# Changing an antibody Fv against a nucleotide hydrolase

The target is 2'-deoxynucleoside 5'-phosphate N-hydrolase 1 isoform X2 from Percomorphaceae fish, possibly a single domain of it. Its binding site combines a strand, neighbouring loops and helices.

Target sequence: MNVYFCGSIRGGRDDVHVYRRIVQKLQSYGSVLTEHVSCSELTDRVIVAEVTQPSLGVGYELGRAVDMKKKILCLFRPSSGRRLSAMIRGAEDGEMFTVKDYREEEVEKVLEEFFNNLKRT

Starting Fv: VH: QVQLVQSGAEVKKPGASVKVSCKASGYTFTNYYIHWVRQAPGQGLEWMGYINPRNGNTKYHQNFKDRVTMTRDTSISTAYMELSRLRSDDTAVYYCAREQDFLGLLGALGYWGQGTTVTVSS VL: DIVMSQSPSSLSASVGDRVTITCKSSQSIFSLLFDIDLLAWYQQKPGKSPKLLIYWADFRESGVPDRFSGSGSGTDFTLTISSLQPEDFATYYCQQDYRYTTFGQGTKLEIK

Backbone model:
């Protein structure tokens, strides 16, 4: 399956390190797409967004993905000291749009749980 | 230590094909794309394409699309580039390269093979 | 293809000089999804493979001396060597990875 990943890198090297772990784990579920292809151009149905750093581009693509009925996982790190946008938290529906707070050391387990549940549906 | 070790120099006649190997070590081969870049004598770098070693999917530059085939063998961590219908202007050093960081195609090419000289002459 | 134009094609400079090399892309190579410019700089010495210096426009690769720095955004990028050393004699290439991959034509730096 194709997994579309996005997330702002401008949060510095700590964000890049976490993104590395996420992408590496996602590669066990399929091809990870990080080319600059809008999620609206993808035929695959799974989007994983790391949303700890605010990004207008990521927010726009998530809005398009919701309209296109894509399965979405948003990952947020409360340890950053940031607050996640109320718009993103308010979009959670428990079915197509999932928001998970995580600590870095938990990320592989969070991904496993999400993709295992995806197989059931 | 990440290493990319390429096959040796080749001399070919016009119209032949050449297949260059790139053996990878020091990392999980299927986690990183392999790019192929060539450099004609006295010229700049020319990107040829990439392969995703996990699934074998490729993307080729339009200039090579009908003559190049990129493959891999995951059991021996080796990527291959084959260029057919060789012309004298295909004389170049051919490099394989891996991205510095595993963030897919966002990383720059941090690791390079030693290069393989291909000479096409009549 | 996104065309990467380097300037100058060649230059000569003395040890200790500040040197700048520019690279201009035919369109923006800034990723809104990742908030980075997908531009890299390479050094290549005769008979050697290219060596990565800078990626994401301004991130220095590990082991690269701090006299090398990158700057710029969107379409206009600069590699700066703040105090030129004798070992910096080389050809320098910029590269975009925004859509496919393309390299600039190179800048040959000769040390006087």
């Amino acid at each position: 399956m194709n997994v579309y990943f996005c997330g702002s890198i401008r949060g510095g090297r700590d964000d890049v390190h976490v993104y590395r772990r996420i992408v590496q784990k996602l590669q066990s579920y399929g091809s990870v797409l990080t080319e600059h292809v809008s999620c609206s151009e993808l035929t695959d149905r799974v989007i994983v967004a790391e949303v700890t750093q605010p990004s207008l581009g990521v927010g726009y693509e998530l809005g398009r993905a919701v309209d296109m009925k894509k399965k979405i996982l948003c990952l947020f790190r409360p340890s950053s000291g940031r607050r996640l946008s109320a718009m993103i938290r308010g979009a959670e529906d428990g079915e197509m749009f999932t928001v998970k707070d995580y600590r870095e050391e938990e990320v592989e387990k969070v991904l496993e749980e999400f993709f295992n549940n995806l197989k059931r549906t | 230590q990440v290493q990319l070790v390429q096959s040796g120099a080749e001399v070919k006649k016009p119209g032949a094909s050449v297949k260059v190997s790139c053996k990878a070590s020091g990392y999980t081969f299927t986690n990183y794309y392999i790019h192929w870049v060539r450099q004609a004598p006295g010229q700049g770098l020319e990107w040829m394409g990439y392969i995703n070693p996990r699934n074998g999917n490729t993307k080729y530059h339009q200039n090579f699309k009908d003559r190049v085939t990129m493959t891999r063998d995951t059991s021996i961590s080796t990527a291959y580039m084959e260029l057919s219908r060789l012309r004298s202007d295909d004389t170049a050093v051919y490099y394989c390269a891996r991205e510095q960081d595993f963030l897919g195609l966002l990383g720059a090419l941090g690791y390079w093979g030693q290069g393989t000289t291909v000479t096409v002459s009549s | 293809d996104i065309v990467m134009s380097q300037s100058p094609s060649s230059l000569s400079a003395s040890v200790g000089d500040r040197v700048t090399i520019t690279c201009k892309s035919s369109q923006s190579i800034f990723s809104l999804l990742f908030d980075i410019d997908l531009l890299a700089w390479y050094q290549q010495k005769p008979g050697k493979s290219p060596k990565l210096l800078i990626y994401w426009a301004d991130f220095r690769e590990s082991g690269v001396p701090d006299r090398f720095s990158g700057s710029g955004s969107g379409t206009d990028f600069t590699l700066t060597i703040s105090s030129l050393q004798p070992e910096d004699f080389a050809t320098y290439y910029c590269q975009q990875d925004y859509r496919y991959t393309t390299f600039g034509q190179g800048t040959k730096l000769e040390i006087k």

Every structure and binding effect described here is computed, not measured. Numbering is sequential along each chain; antibody residues are marked heavy or light. Each step alters the template, the best design so far, and only changes that rank better are kept.

## Light L33Q

In CDR-L1, light L33 rests against target Y4, C6 and E61. What does glutamine do here?

Prediction: It ranks far better and enters the template. Glutamine keeps the backbone bond to target G7 and hydrogen-bonds to the F5 backbone. Its amide probably satisfies a polar group that leucine cannot.

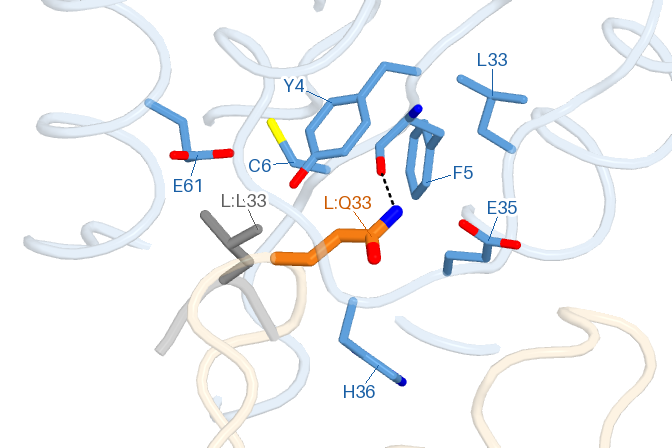
Light L33Q, old side chain gray and new orange, with target residues including Y4, F5 and C6 in blue. In every panel, a dashed line is a polar contact in that particular model; the description keeps to bonds found in a majority of the models.

## Heavy L106Y

Heavy L106, in CDR-H3, only grazes target I9. How does tyrosine fare?

Prediction: It is expected to reduce affinity. Tyrosine hydrogen-bonds to target R20, but heavy-chain links to target R13, Q24 and H36 disappear, perhaps because the ring displaces the loop.

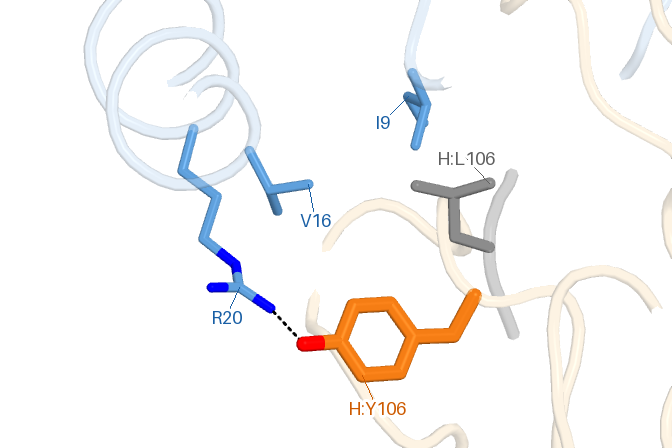
Heavy L106Y with target I9, V16 and R20.

## Light Q33S

Light Q33 lies along target Y4, F5 and C6. What if it becomes serine?

Prediction: The design ranks worse. Serine hydrogen-bonds to target Y4 but loses the F5 backbone bond, suggesting that reach matters alongside polarity.

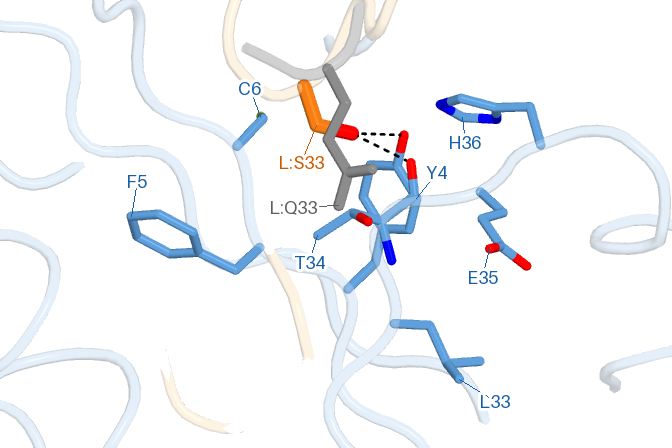
Light Q33S with target Y4, F5, C6 and T34.

## Light L32Y

Light L32, in CDR-L1, touches target G57. What follows from tyrosine?

Prediction: The ranking hardly moves. The ring also reaches target Y60 and E61, but covering more of this helix apparently adds little.

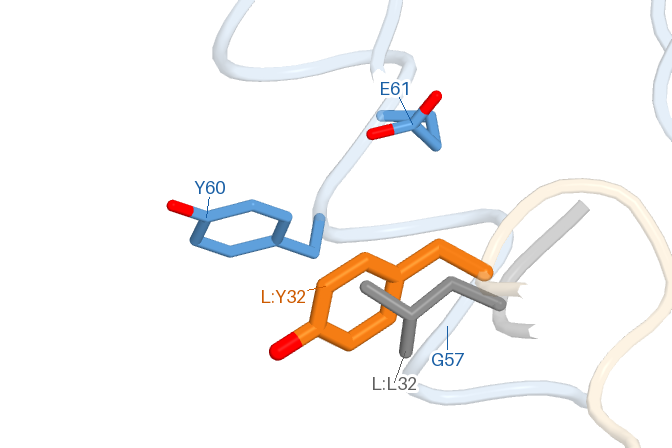
Light L32Y with target G57, Y60 and E61.

## Light L38F

Light L38, in CDR-L1, leans on target H36. How does phenylalanine compare?

Prediction: It is predicted to be harmful. The ring still meets target H36, but heavy L105 loses its backbone bond to that histidine, possibly through crowding.

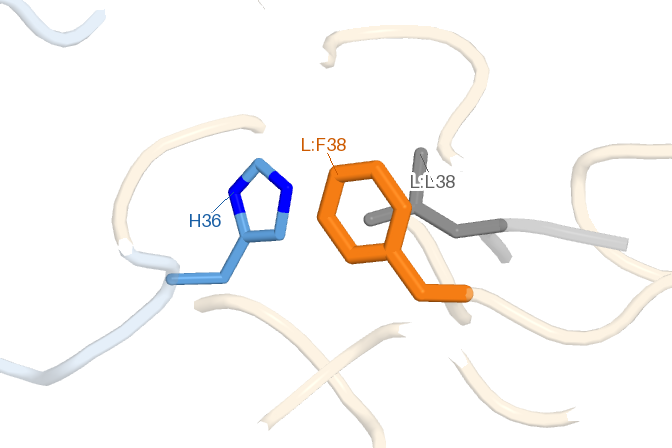
Light L38F beside target H36.

## Light W56D

In CDR-L2, light W56 covers target I9 and V16. What happens with aspartate?

Prediction: Reduced affinity is expected. Aspartate forms a salt bridge with target R13, which seemingly cannot repay uncovering the hydrophobic patch.

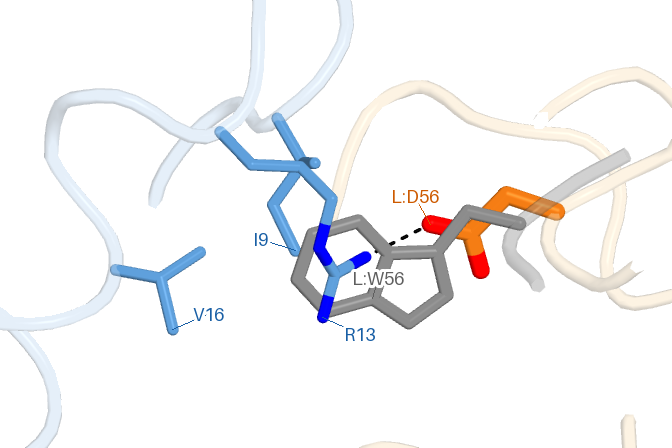
Light W56D with target I9, R13 and V16.

## Heavy R54E

Heavy R54, in CDR-H2, hydrogen-bonds to target Q27. What does reversing its charge do?

Prediction: The change is predicted to be harmless. Glutamate finds no lasting partner, so the original bond probably contributes little.

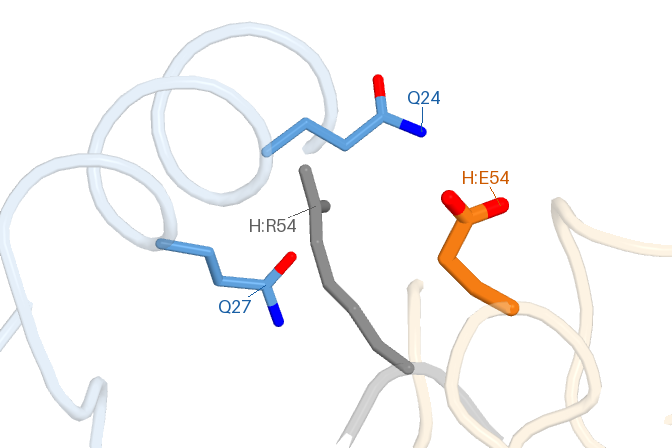
Heavy R54E with target Q24 and Q27.

## Light F34S

Light F34, in CDR-L1, sits among target F5, I9 and H36. How does serine fare?

Prediction: It ranks worse. Serine stays against target I9, backbone bond intact, but leaves F5 and H36. The missing ring likely opens a hydrophobic gap.

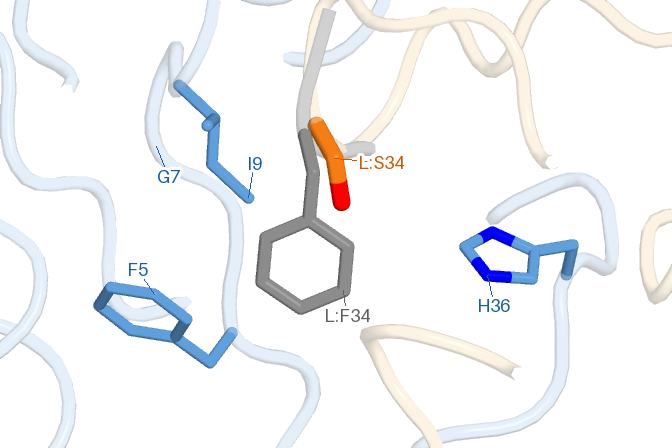
Light F34S with target F5, I9 and H36.

## Heavy G104E

Heavy G104, in CDR-H3, brushes target T34. What if it becomes glutamate?

Prediction: This is expected to reduce affinity. Glutamate merely skims target Q27 and T34, while heavy F102 loses contact with target R20. The loop may need glycine's smallness or flexibility.

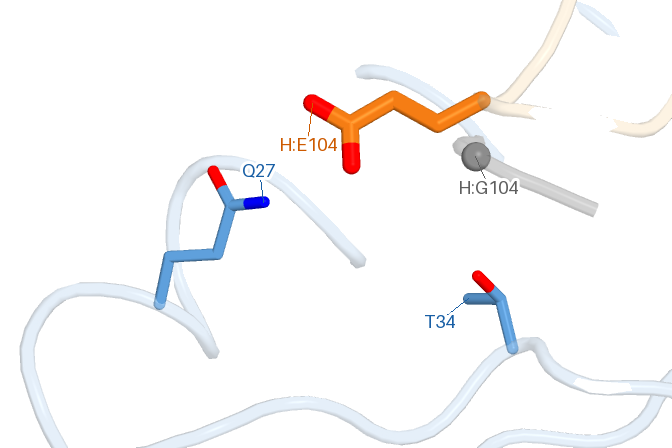
Heavy G104E with target Q27 and T34.

## Light D35Y

In CDR-L1, light D35 hydrogen-bonds to target S8 and S55 and forms a salt bridge with R10. How does tyrosine compare?

Prediction: The variant ranks worse. Tyrosine lies against target S8, R10, L56 and G57 without those polar bonds. A compact acid seems better matched to hydroxyls and arginine.

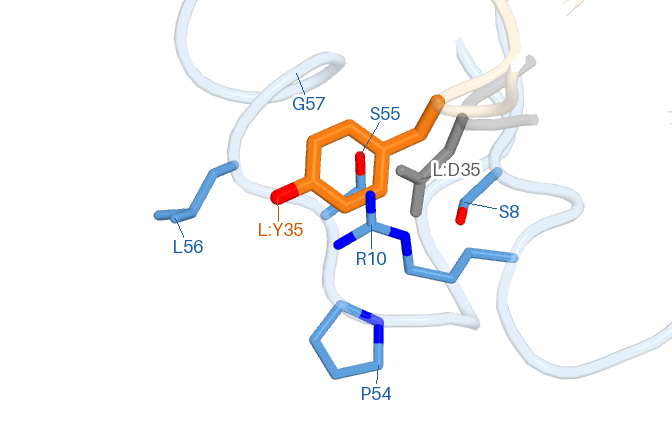
Light D35Y with target S8, R10, S55, L56 and G57.

## Light L32F

Light L32 still contacts target G57. What does phenylalanine do?

Prediction: Affinity is expected to stay about level. Like tyrosine, it adds target Y60 and E61, again suggesting that aromatic bulk earns little here.

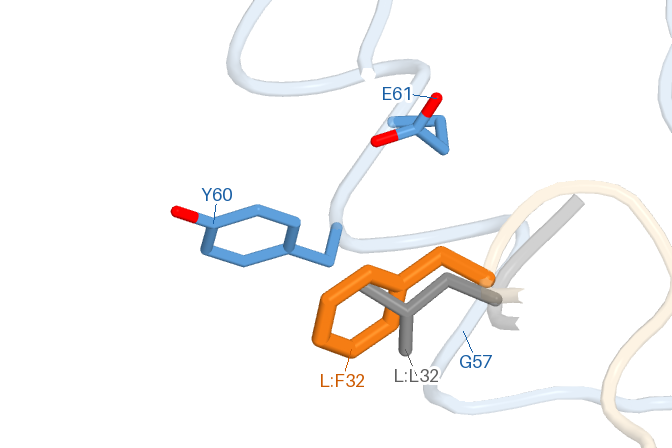
Light L32F with target G57, Y60 and E61.

## Heavy D101P

Heavy D101, in CDR-H3, touches target V16 and forms a salt bridge with R13. What follows from proline?

Prediction: Proline is predicted to be harmful. It retains only target V16. The lost charge pair is a plausible cause, as is backbone strain.

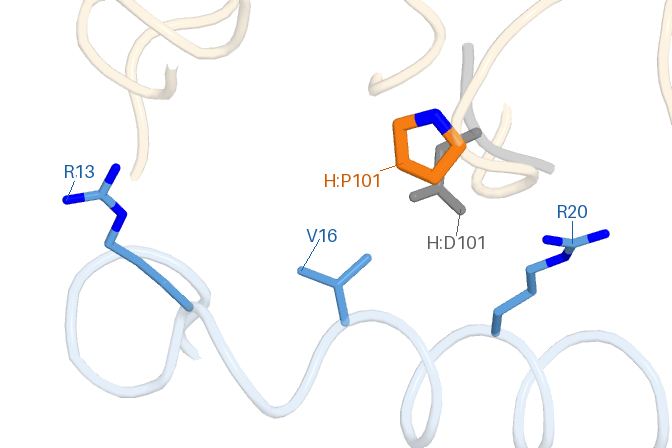
Heavy D101P with target R13, V16 and R20.

## Heavy R54T

Heavy R54 remains hydrogen-bonded to target Q27. How does threonine fare?

Prediction: It ranks about the same. Like glutamate, threonine makes no persistent contact, so this position appears peripheral.

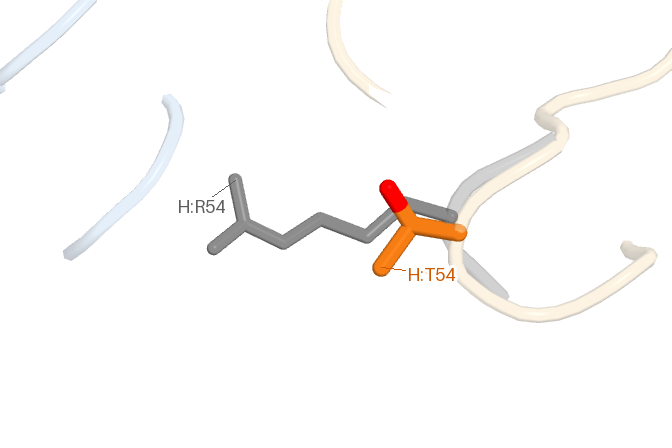
Heavy R54T, the old binder overlaid on the new pose, with no target residue near enough to draw.

## Light Y98S

Light Y98, in CDR-L3, rests on target H36. What happens with serine?

Prediction: The swap is predicted to be harmless. Serine scarcely reaches target H36, while target E35 trades heavy K59 for heavy Y50. The ring may be dispensable, or other contacts may compensate.

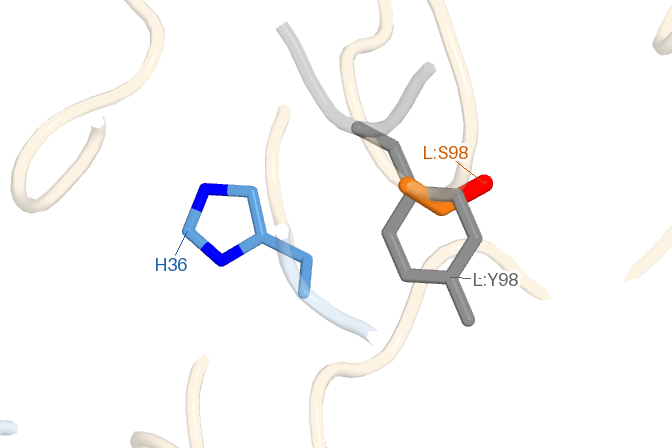
Light Y98S beside target H36.

## Heavy L106P

Heavy L106 makes only glancing contact with target I9. What does proline do here?

Prediction: It is expected to enhance affinity and joins the template. Proline settles against target I9, heavy L105 gains target F5 and Y19, and the heavy L103 backbone bonds to target Q27. Links to target R13 and Q24 vanish, as with tyrosine, but proline probably compensates by shaping the loop for closer packing.

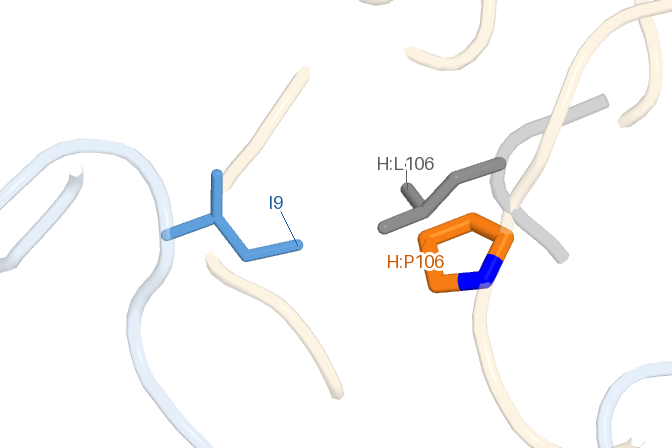
Heavy L106P beside target I9.

## Heavy L105R

Heavy L105, in CDR-H3, now nestles among target F5, Y19, R20 and V23. How does arginine compare?

Prediction: It ranks worse. Arginine leaves that pocket and just grazes target T34 and H36, while heavy L103 loses its bond to target Q27. A largely hydrophobic pocket beside an arginine presumably disfavors positive charge.

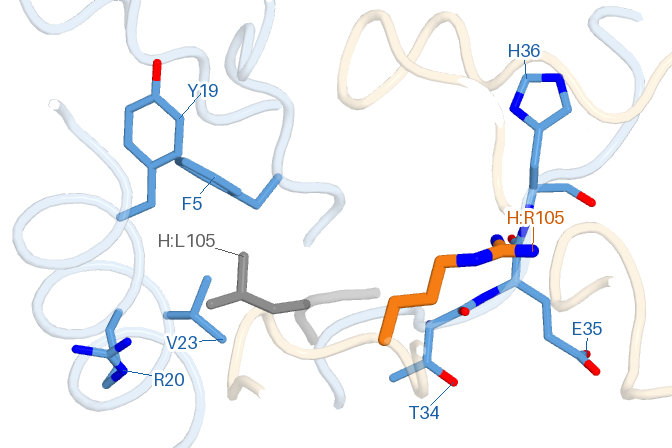
Heavy L105R with target F5, Y19, R20, V23, T34 and H36.

## Light L32S

In the current template, light L32 touches target G57, Y60 and E61. What if it becomes serine?

Prediction: The design ranks better and becomes the template. Serine hydrogen-bonds to target E61, and its backbone bonds to that of target V58. A small polar residue likely lets the loop approach the helix more closely than leucine or the aromatics do.

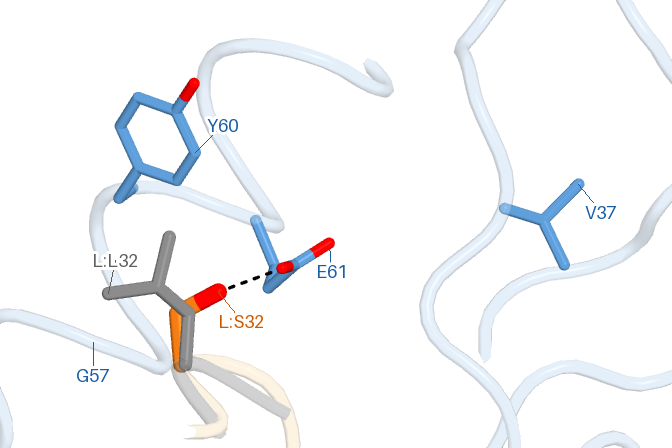
Light L32S with target G57, Y60 and E61.

## Light L33Q, heavy L106P and light L32S together

The best design carries these changes and ranks far better than the start, with a confidently predicted interface.

Final Fv: VH: QVQLVQSGAEVKKPGASVKVSCKASGYTFTNYYIHWVRQAPGQGLEWMGYINPRNGNTKYHQNFKDRVTMTRDTSISTAYMELSRLRSDDTAVYYCAREQDFLGLPGALGYWGQGTTVTVSS VL: DIVMSQSPSSLSASVGDRVTITCKSSQSIFSSQFDIDLLAWYQQKPGKSPKLLIYWADFRESGVPDRFSGSGSGTDFTLTISSLQPEDFATYYCQQDYRYTTFGQGTKLEIK

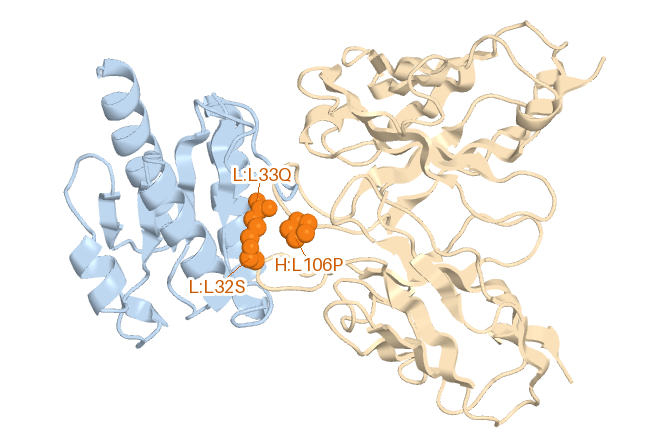
The final complex, target pale blue and binder pale orange, with side chains that differ from the start as orange spheres.

What does this target want from a binder? The predictions favor a CDR-L1 that hydrogen-bonds to the target backbone: small, polar serine at light 32, and glutamine at light 33 to reach target F5. Beside them, they favor an aromatic at light 34 and an acid at light 35 facing target S8, R10 and S55.

Elsewhere they favor hydrophobic cover from light W56 and heavy L105, and a CDR-H3 with aspartate at heavy 101 near the target's arginines, glycine at heavy 104 and proline at heavy 106. Heavy 54 and light 98 appear tolerant. The predictions disfavor charges on the hydrophobic patches and bulky rings at light 35, light 38 or heavy 106, even where these bring a new contact.